Our starting design is a helical minibinder of 67 residues, and its target is a phycobilisome family protein from Cyanobacteriota.

Here is the target sequence: MPLSERAQQLIPKAKIISFANWPYQQAAIAVWQQADDQTRYLDDSDLDTIVNLEPDLLVSSQQARKLRDNANSIVDNARQTVLNQFPTIFQPGGDLHPPHRAEACWRDFWNFLRCITYGVAGQQIPYTSAEGLENMRLLYQELQVPLGAMISGLEALKQYSLDYFSDSEKTAITPYFDHLIAVMKKF

And here is the starting binder: MAETVAKLLGLSMEEYEEFKDWIKDYAKEQYFDGDGPLSSEELDEILLFFYNDSKQKAKEFLKLKNQ

Modelled complex:
């Protein structure tokens, strides 16, 4: 089924990151902005630059690095959780058919985790754009994205991500996942 | 859809058709978990669904074409 014109207009507008009101030097913000423009996780050089400019972000940058380094495993485990809970979802007649719809879903999990790592590194909640989130909500509605599966995937991202952290660190990290989960539940 | 995607990627329609030929194997490997070749319409949709990656690839394509 071809994408509607409305979906085509919404896809480039569903950029959910915002650095507005982040209390950091413009040179540090530019590092995040460049990574987001390229749809990539912050690399070691990025994180080193951020910490050199904003030393109070050392620990949170290390936490973001740990999430980044394990992102493929975390996303893969979340994908398996969704497939176990919704076993027919990408078969013919399922909500994530044809196959590139399923790949878009897994890419969204990868990107949600990427956005979470930006927020973690910067100690900022919200790390998201209200306008970008509204456009994503409208896009998900237009594409009939299965919200139950997406929420399950976000809960799994949270569970598998937190497994890399001590109990005390979990408290610091949890709110970044809970932010997106709460937003998605209102979609 | 093809015209919309070409415009969003900053490509003429002629450049976009060349880009599609250049990117199709990468797009299939990265974003398509099905058997068989991608149709032209499936590729248009994939490039739009993965717009941010497609935009970066379009820049790479133009850079290589101009060498």
């Amino acid at each position: 089924m071809p994408l509607s014109e409305r979906a085509q207009q919404l896809i480039p507008k569903a950029k959910i990151i915002s650095f507005a009101n982040w209390p950091y030097q413009q040179a540090a913000i530019a590092v995040w902005q460049q990574a987001d423009d390229q749809t990539r996780y912050l690399d070691d050089s990025d994180l080193d630059t951020i910490v050199n400019l904003e030393p109070d972000l050392l620990v949170s940058s290390q936490q973001a690095r740990k999430l980044r380094d394990n992102a493929n495993s975390i996303v893969d485990n979340a994908r398996q959780t969704v497939l176990n809970q919704f076993p027919t979802i990408f078969q013919p007649g399922g909500d994530l058919h044809p196959p590139h719809r399923a790949e878009a879903c897994w890419r969204d999990f990868w990107n949600f985790l990427r956005c979470i790592t930006y927020g973690v590194a910067g100690q900022q909640i919200p790390y998201t754009s209200a306008e970008g989130l509204e456009n994503m909500r409208l896009l998900y509605q237009e594409l009939q994205v299965p919200l139950g599966a997406m929420i399950s995937g976000l809960e799994a991202l949270k569970q598998y991500s937190l497994d890399y952290f001590s109990d005390s660190e979990k408290t610091a990290i949890t709110p970044y996942f809970d932010h997106l989960i709460a937003v998605m539940k209102k979609f | 859809m093809a015209e919309t995607v070409a415009k969003l990627l900053g490509l003429s329609m002629e450049e976009y058709e060349e880009f599609k030929d250049w990117i199709k194997d990468y797009a299939k490997e990265q974003y398509f978990d099905g058997d068989g070749p991608l149709s032209s319409e499936e590729l248009d949709e994939i490039l739009l669904f993965f717009y941010n990656d497609s935009k970066q690839k379009a820049k790479e394509f133009l850079k290589l074409k101009n060498q």

Nothing here comes from experiment: every structure and every effect on binding is a computational prediction.

The binder lies across two main stretches of the target, one near the N-terminus and one running from Pro99 to Arg107. From the binder's third helix, Leu48 rests against target Leu3, Gln8 and Ile11, while its neighbour Phe49 reaches target Leu3, His100, Arg101, Ala104 and Leu143. Around them, the binder's first helix meets target Gln8 and Pro12, its Phe32 and Asp33 lie by target Pro99 and Glu103, and its fourth helix extends to target Gln38 and Thr39.

In each round we compare a variant with the baseline, meaning the best design so far.

## Round 1: position 4

As a result of changing binder Thr4 to His, predicted affinity holds about level. In the first helix, threonine touches target Gln8 and forms a hydrogen bond with it. Histidine also lies against Gln8 and bonds to its backbone, so one polar side chain seems able to stand in for the other. Binder Met1 loses touch with target Pro2, at no evident cost. We keep the starting design as the baseline.

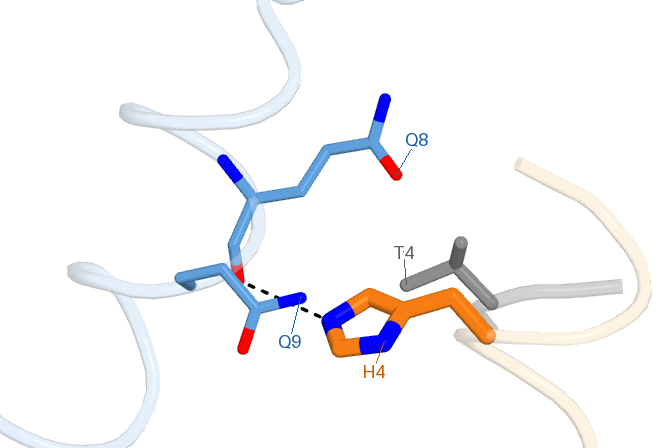
Binder Thr4 to His beside target Gln8 and Gln9, with the old side chain in gray, the new one in orange and the target's residues in blue. These views use one predicted model apiece and draw its polar contacts as dashes; only those that persist from model to model count as bonds in the text.

## Round 2: position 48

The Leu48 to Asn replacement in the binder compromises predicted affinity for the target. Leucine sits against target Leu3, Gln8 and Ile11, a largely nonpolar patch. Asparagine is similar in size, but its amide wants hydrogen-bonding partners that this patch probably cannot supply. That is an inference from the old contacts, since the variant cannot be placed reliably on the target. Leu48 stays.

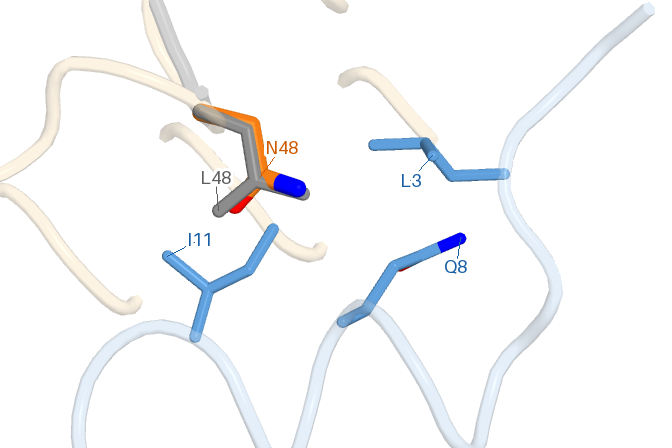
Binder Leu48 to Asn, laid onto the baseline's pose, with target Leu3, Gln8 and Ile11.

## Round 3: positions 49 and 53

With binder Phe49 to Glu and Asp53 to Glu, engagement of the target is predicted to wane. Phe49 bridges target Leu3, Leu143 and the helix carrying His100, whereas Asp53 only grazes target Arg107. Trading a well-surrounded aromatic ring for a charge looks the likelier cause, but the replacements come together, and we have no trustworthy structure of the variant complex. Neither is carried forward.

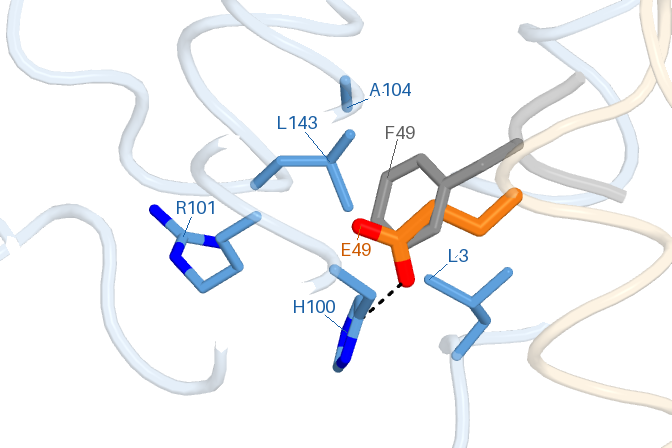
Binder Phe49 to Glu among target Leu3, His100, Arg101, Ala104 and Leu143.

## Round 4: position 1

Here the binder is modified through Met1 to Gln, and its computed affinity holds roughly steady. Methionine, at the tip of the chain, leans on target Pro2, Leu3 and Gln8. Glutamine keeps the Pro2 contact and makes a hydrogen bond to the backbone of Leu3, while binder Tyr51 picks up target Ile11. The gains may simply offset the lost packing. The baseline keeps Met1.

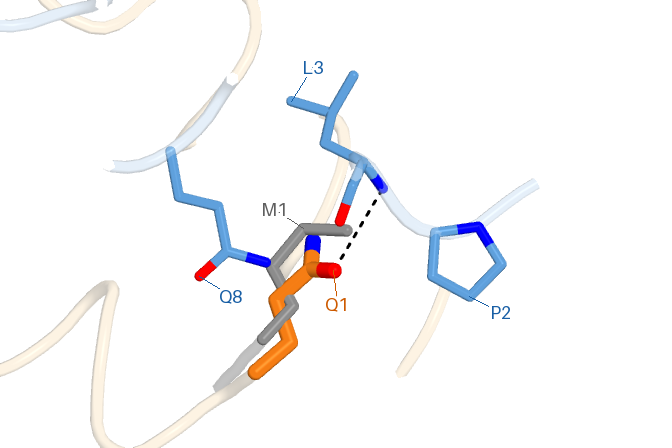
Binder Met1 to Gln next to target Pro2, Leu3 and Gln8.

## Round 5: positions 48 and 49

Once Leu48 to Thr and Phe49 to Tyr are introduced, the binder is expected to hold the target more loosely. Both original side chains touch target Leu3. Threonine is shorter and more polar than leucine and less comfortable in a helix, and tyrosine brings a hydroxyl that needs room and a partner. Either could be responsible, and the variant's position on the target is too uncertain to tell us more. We keep the original pair.

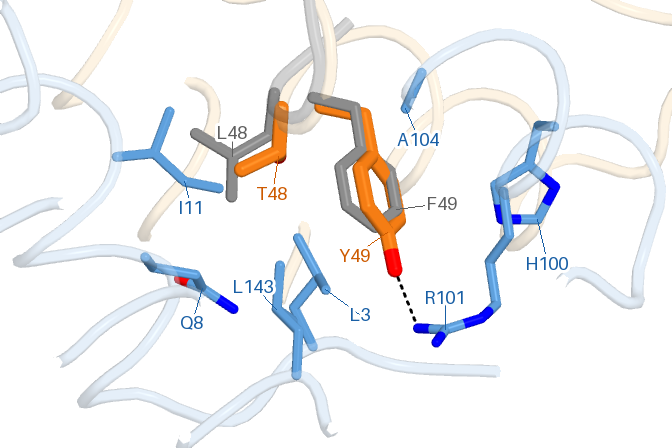
Binder Leu48 to Thr and Phe49 to Tyr, with target Leu3, Gln8, Ile11, His100, Arg101, Ala104 and Leu143.

## Round 6: position 48

As a result of changing binder Leu48 to Ala, predicted affinity decreases. No dependable bound arrangement emerges, but the chemistry is informative. Alanine is nonpolar and suits a helix, yet its methyl group is unlikely to span target Leu3, Gln8 and Ile11. Taken with asparagine, it suggests that this position needs reach as well as hydrophobic character. The baseline is unchanged.

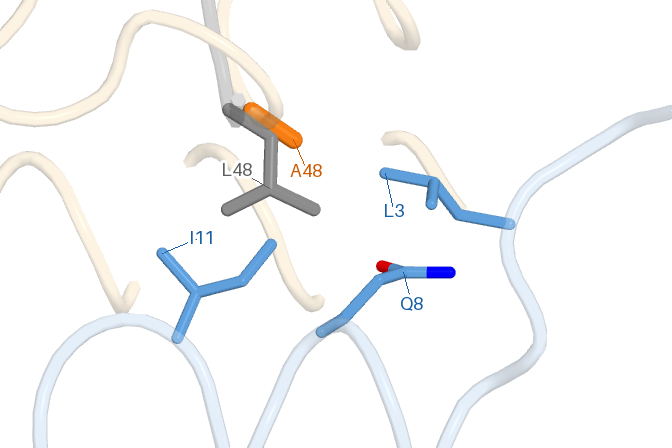
Binder Leu48 to Ala facing target Leu3, Gln8 and Ile11.

## Round 7: position 8

The Leu8 to Lys replacement, in the binder's first helix, weakens modelled affinity. Leucine covers the ring of target Pro12, a nonpolar surface with nothing to offer a charged amine. That mismatch is a plausible explanation, although the prediction does not settle where this variant sits. We retain Leu8.

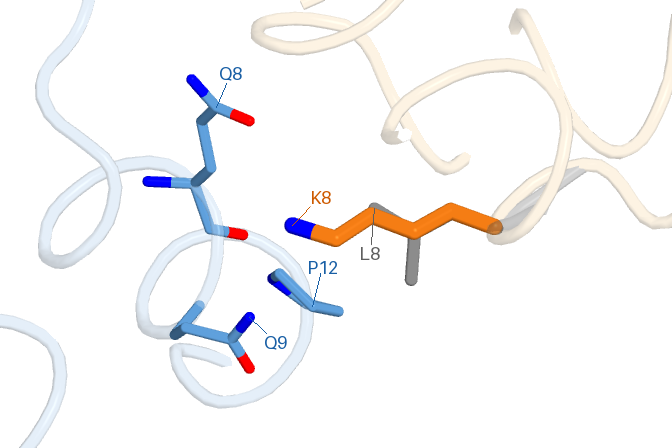
Binder Leu8 to Lys, superimposed on the baseline's pose, near target Gln8, Gln9 and Pro12.

## Round 8: position 33

With binder Asp33 to Lys, predicted engagement of the target intensifies greatly. The aspartate, in a loop, holds its negative charge close to that of target Glu103. Lysine reverses the charge and lays its long side chain against target Pro99 and Glu103. No salt bridge appears, so relief of repulsion, together with the new packing, is the likely explanation. Elsewhere, binder Glu45 gains contact with target Pro2, and binder Tyr51 with target Ile11. This variant becomes the baseline.

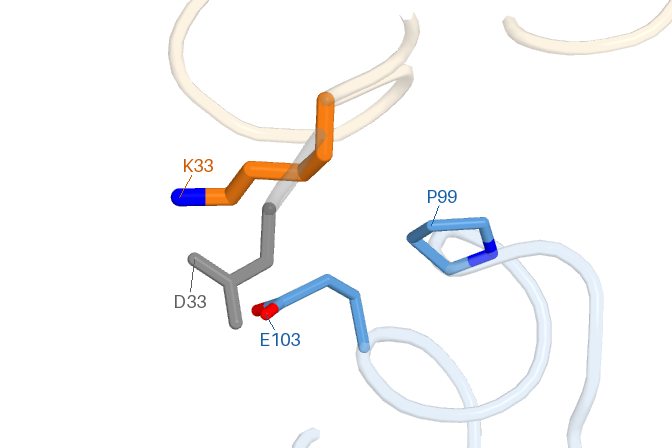
Binder Asp33 to Lys beside target Pro99 and Glu103.

## Round 9: position 52

Now the binder is modified through Asn52 to Ser, and its predicted affinity falls. From the fourth helix, both side chains touch target Thr39, so the contacts do not explain the difference. Perhaps the smaller serine covers less surface. The baseline keeps Asn52.

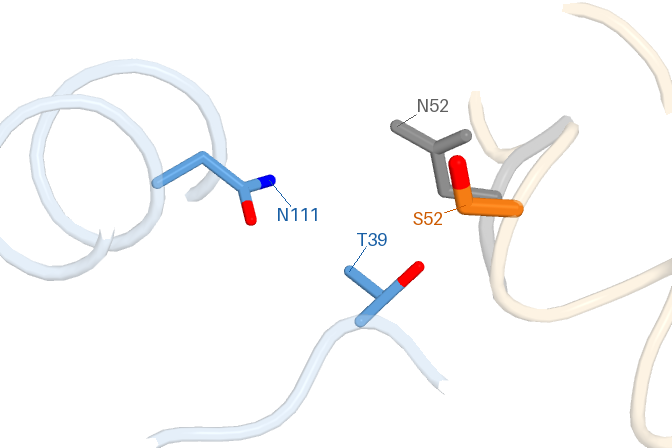
Binder Asn52 to Ser with target Thr39 and Asn111.

## Round 10: position 33

Once Lys33 to Glu is introduced, the binder is predicted to bind far more loosely. Lysine's packing against target Pro99 and Glu103 goes, and a negative charge again sits near Glu103. Binder Glu45 also leaves target Pro2, and binder Gln56 loses a hydrogen bond to the backbone of target Asp37. Glutamate is longer than aspartate and still fares poorly, which points to charge as the problem. Lys33 stays.

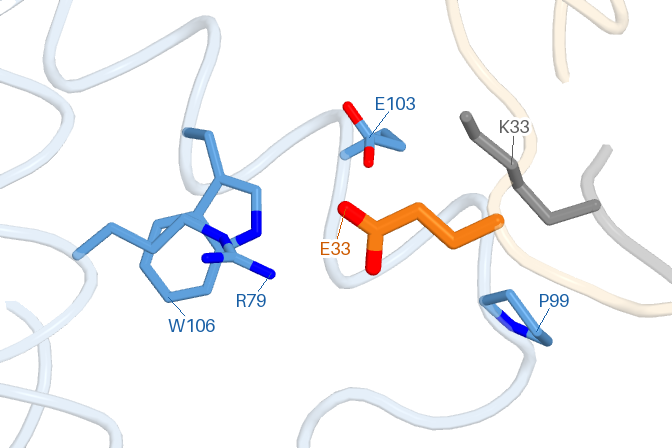
Binder Lys33 to Glu with target Arg79, Pro99, Glu103 and Trp106.

## Round 11: position 50

As a result of changing binder Phe50 to Tyr, computed affinity decreases sharply. In the baseline, this ring sits in the link between the third and fourth helices and presses on target His100, Glu103 and Ala104. Tyrosine instead forms a hydrogen bond to the backbone of Ala104 and rests against target Arg107.

The effects spread. Binder Glu45 gains a hydrogen bond and packing with target His100 and a salt bridge with target Arg101, but binder Glu45, Leu48 and Tyr51 lose target Pro2, Leu3 and Ile11, respectively. The added hydroxyl seems to shift the interface, and the new polar bonds apparently do not repay the lost packing. We keep Phe50.

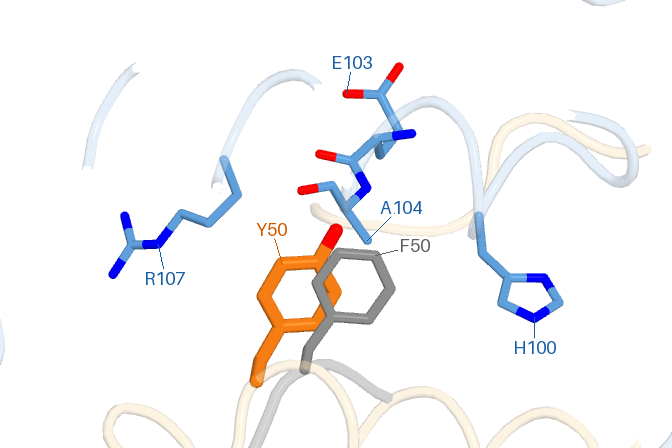
Binder Phe50 to Tyr against target His100, Glu103, Ala104 and Arg107.

## Round 12: positions 1 and 45

The binder replacements Met1 to Arg and Glu45 to Trp together severely compromise predicted affinity. Both positions face the target's N-terminal segment: Met1 touches target Leu3 and Gln8, while Glu45 touches target Pro2 and Leu3 and bonds to the Leu3 backbone. Tryptophan may crowd this spot and forfeit that bond, and arginine may suit Leu3 poorly. With no credible model of the complex and neither replacement tested alone, we cannot divide the blame. Both are left behind.

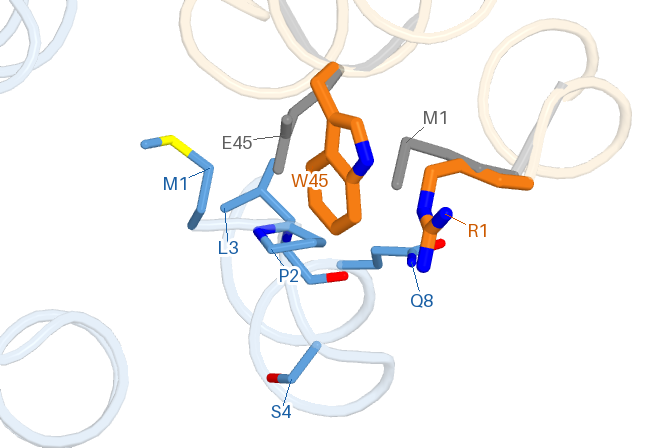
Binder Met1 to Arg and Glu45 to Trp, overlaid on the baseline's pose, with target Met1, Pro2, Leu3, Ser4 and Gln8.

## Round 13: position 56

With binder Gln56 to Val, modelled engagement of the target strengthens. Glutamine, in the fourth helix, touches target Gln38 and bonds to the backbone of target Asp37. Valine keeps only the Gln38 contact, and binder Phe49, Phe50 and Asn52 lose touch with target Arg101, His100 and Thr39, respectively. These losses do not account for a gain. One possibility is that compact valine gives up less freedom of motion on binding than flexible glutamine. Val56 joins Lys33 in the baseline.

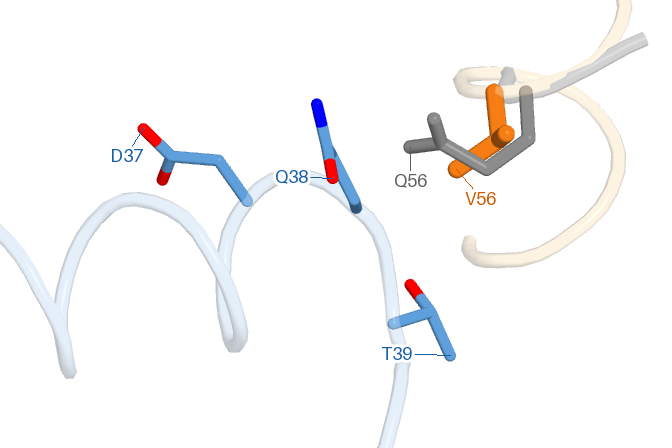
Binder Gln56 to Val near target Asp37, Gln38 and Thr39.

## Round 14: positions 32 and 50

The binder is modified through Phe32 to Ile and Phe50 to Trp, and its predicted affinity falls steeply. Phe32, in the second helix, only brushes target Pro99 and His100, whereas isoleucine settles against His100. Tryptophan keeps Phe50's contacts with target Glu103 and Ala104 and adds His100 and Arg107. Binder Phe49 also gains packing with target Arg101 and Leu143, and its backbone bonds to Arg107.

Against that, binder Asp53 loses the salt bridge it makes with target Arg107 in the baseline, and binder Glu45 leaves target Pro2. The larger ring may disturb the fit, as tyrosine seems to, but we cannot separate its effect from isoleucine's. Extra contacts evidently need not make a better design, and we take neither replacement forward.

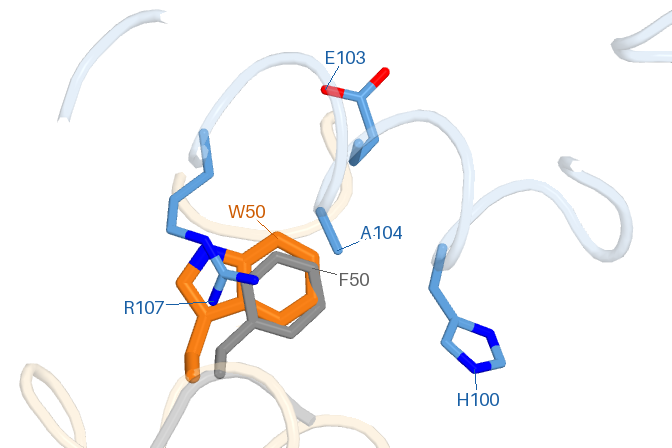
Binder Phe50 to Trp with target His100, Glu103, Ala104 and Arg107.

## Round 15: position 33

Once Lys33 to Asp restores the starting residue, the binder is expected to bind more loosely. Lysine lies against target Glu103 in this baseline, while aspartate touches target Pro99 instead. Binder Thr4 gains a hydrogen bond to target Gln8 and binder Phe49 reaches target Leu143, but binder Glu45 loses target Pro2. No close approach of like charges shows up this time, though the result still fits a preference for lysine over an acid near Glu103. Lys33 remains.

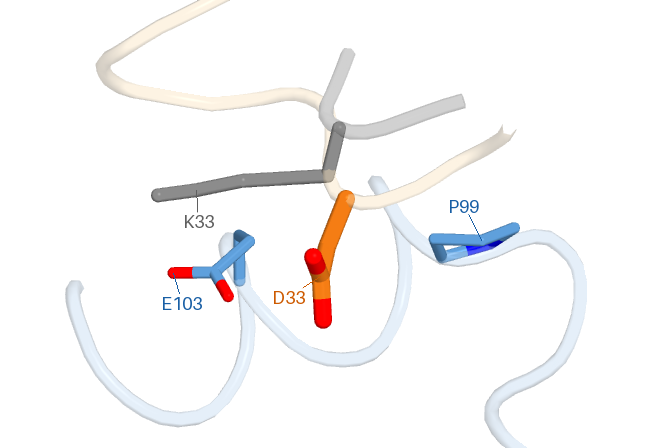
Binder Lys33 to Asp beside target Pro99 and Glu103.

## Round 16: positions 48 and 52

As a result of changing binder Leu48 to Met and Asn52 to Phe, predicted affinity increases. Methionine preserves leucine's contacts with target Leu3, Gln8 and Ile11 and extends to Pro12. Asn52 hardly reaches target Thr39 in this baseline, whereas phenylalanine lies across target Pro12, Ala14 and Lys15. Binder Phe49 also regains target Arg101. Both replacements plausibly add nonpolar coverage around Pro12, though neither can be credited alone. The pair enters the baseline.

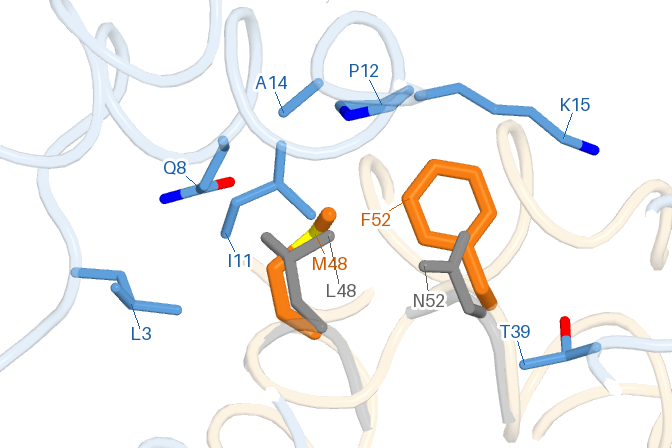
Binder Leu48 to Met and Asn52 to Phe, with target Leu3, Gln8, Ile11, Pro12, Ala14, Lys15 and Thr39.

## What the predictions favor

The best design overall carries Asp33 to Lys, Leu48 to Met, Asn52 to Phe and Gln56 to Val. It is predicted to bind far better than the start, and its interface is modelled with confidence.

Here is its sequence: MAETVAKLLGLSMEEYEEFKDWIKDYAKEQYFKGDGPLSSEELDEILMFFYFDSKVKAKEFLKLKNQ

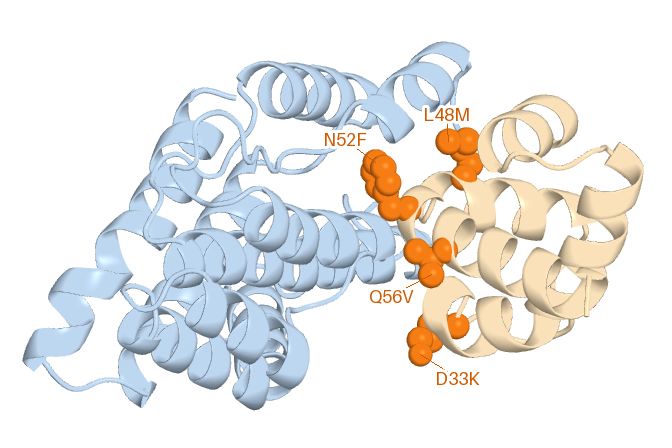
The whole final complex, with the target in pale blue, the binder in pale orange and the side chains that differ from the start as orange spheres.

So what does this target want from a binder? The predictions favor a hydrophobic centre. That means a long nonpolar side chain at binder position 48 against target Leu3 and Ile11, with phenylalanines at 49 and 50 against the target helix running from His100 to Arg107. Beside these, binder Leu8, Tyr51 and Phe52 gather around target Pro12.

Toward the edges, they favor lysine at binder position 33, facing target Glu103, and compact valine at 56, against target Gln38. The best design also keeps binder Glu45 against target Pro2 and Leu3, and binder Asp53 paired with target Arg107, though neither position is tested alone. Binder positions 1 and 4 tolerate glutamine and histidine, respectively.

What the predictions disfavor in the binder is an acid at 33, a small or polar residue at 48, lysine at 8, serine at 52 and tyrosine at 50. The paired replacements suggest similar caution about tryptophan at 45 or 50, and about giving up phenylalanine at 49.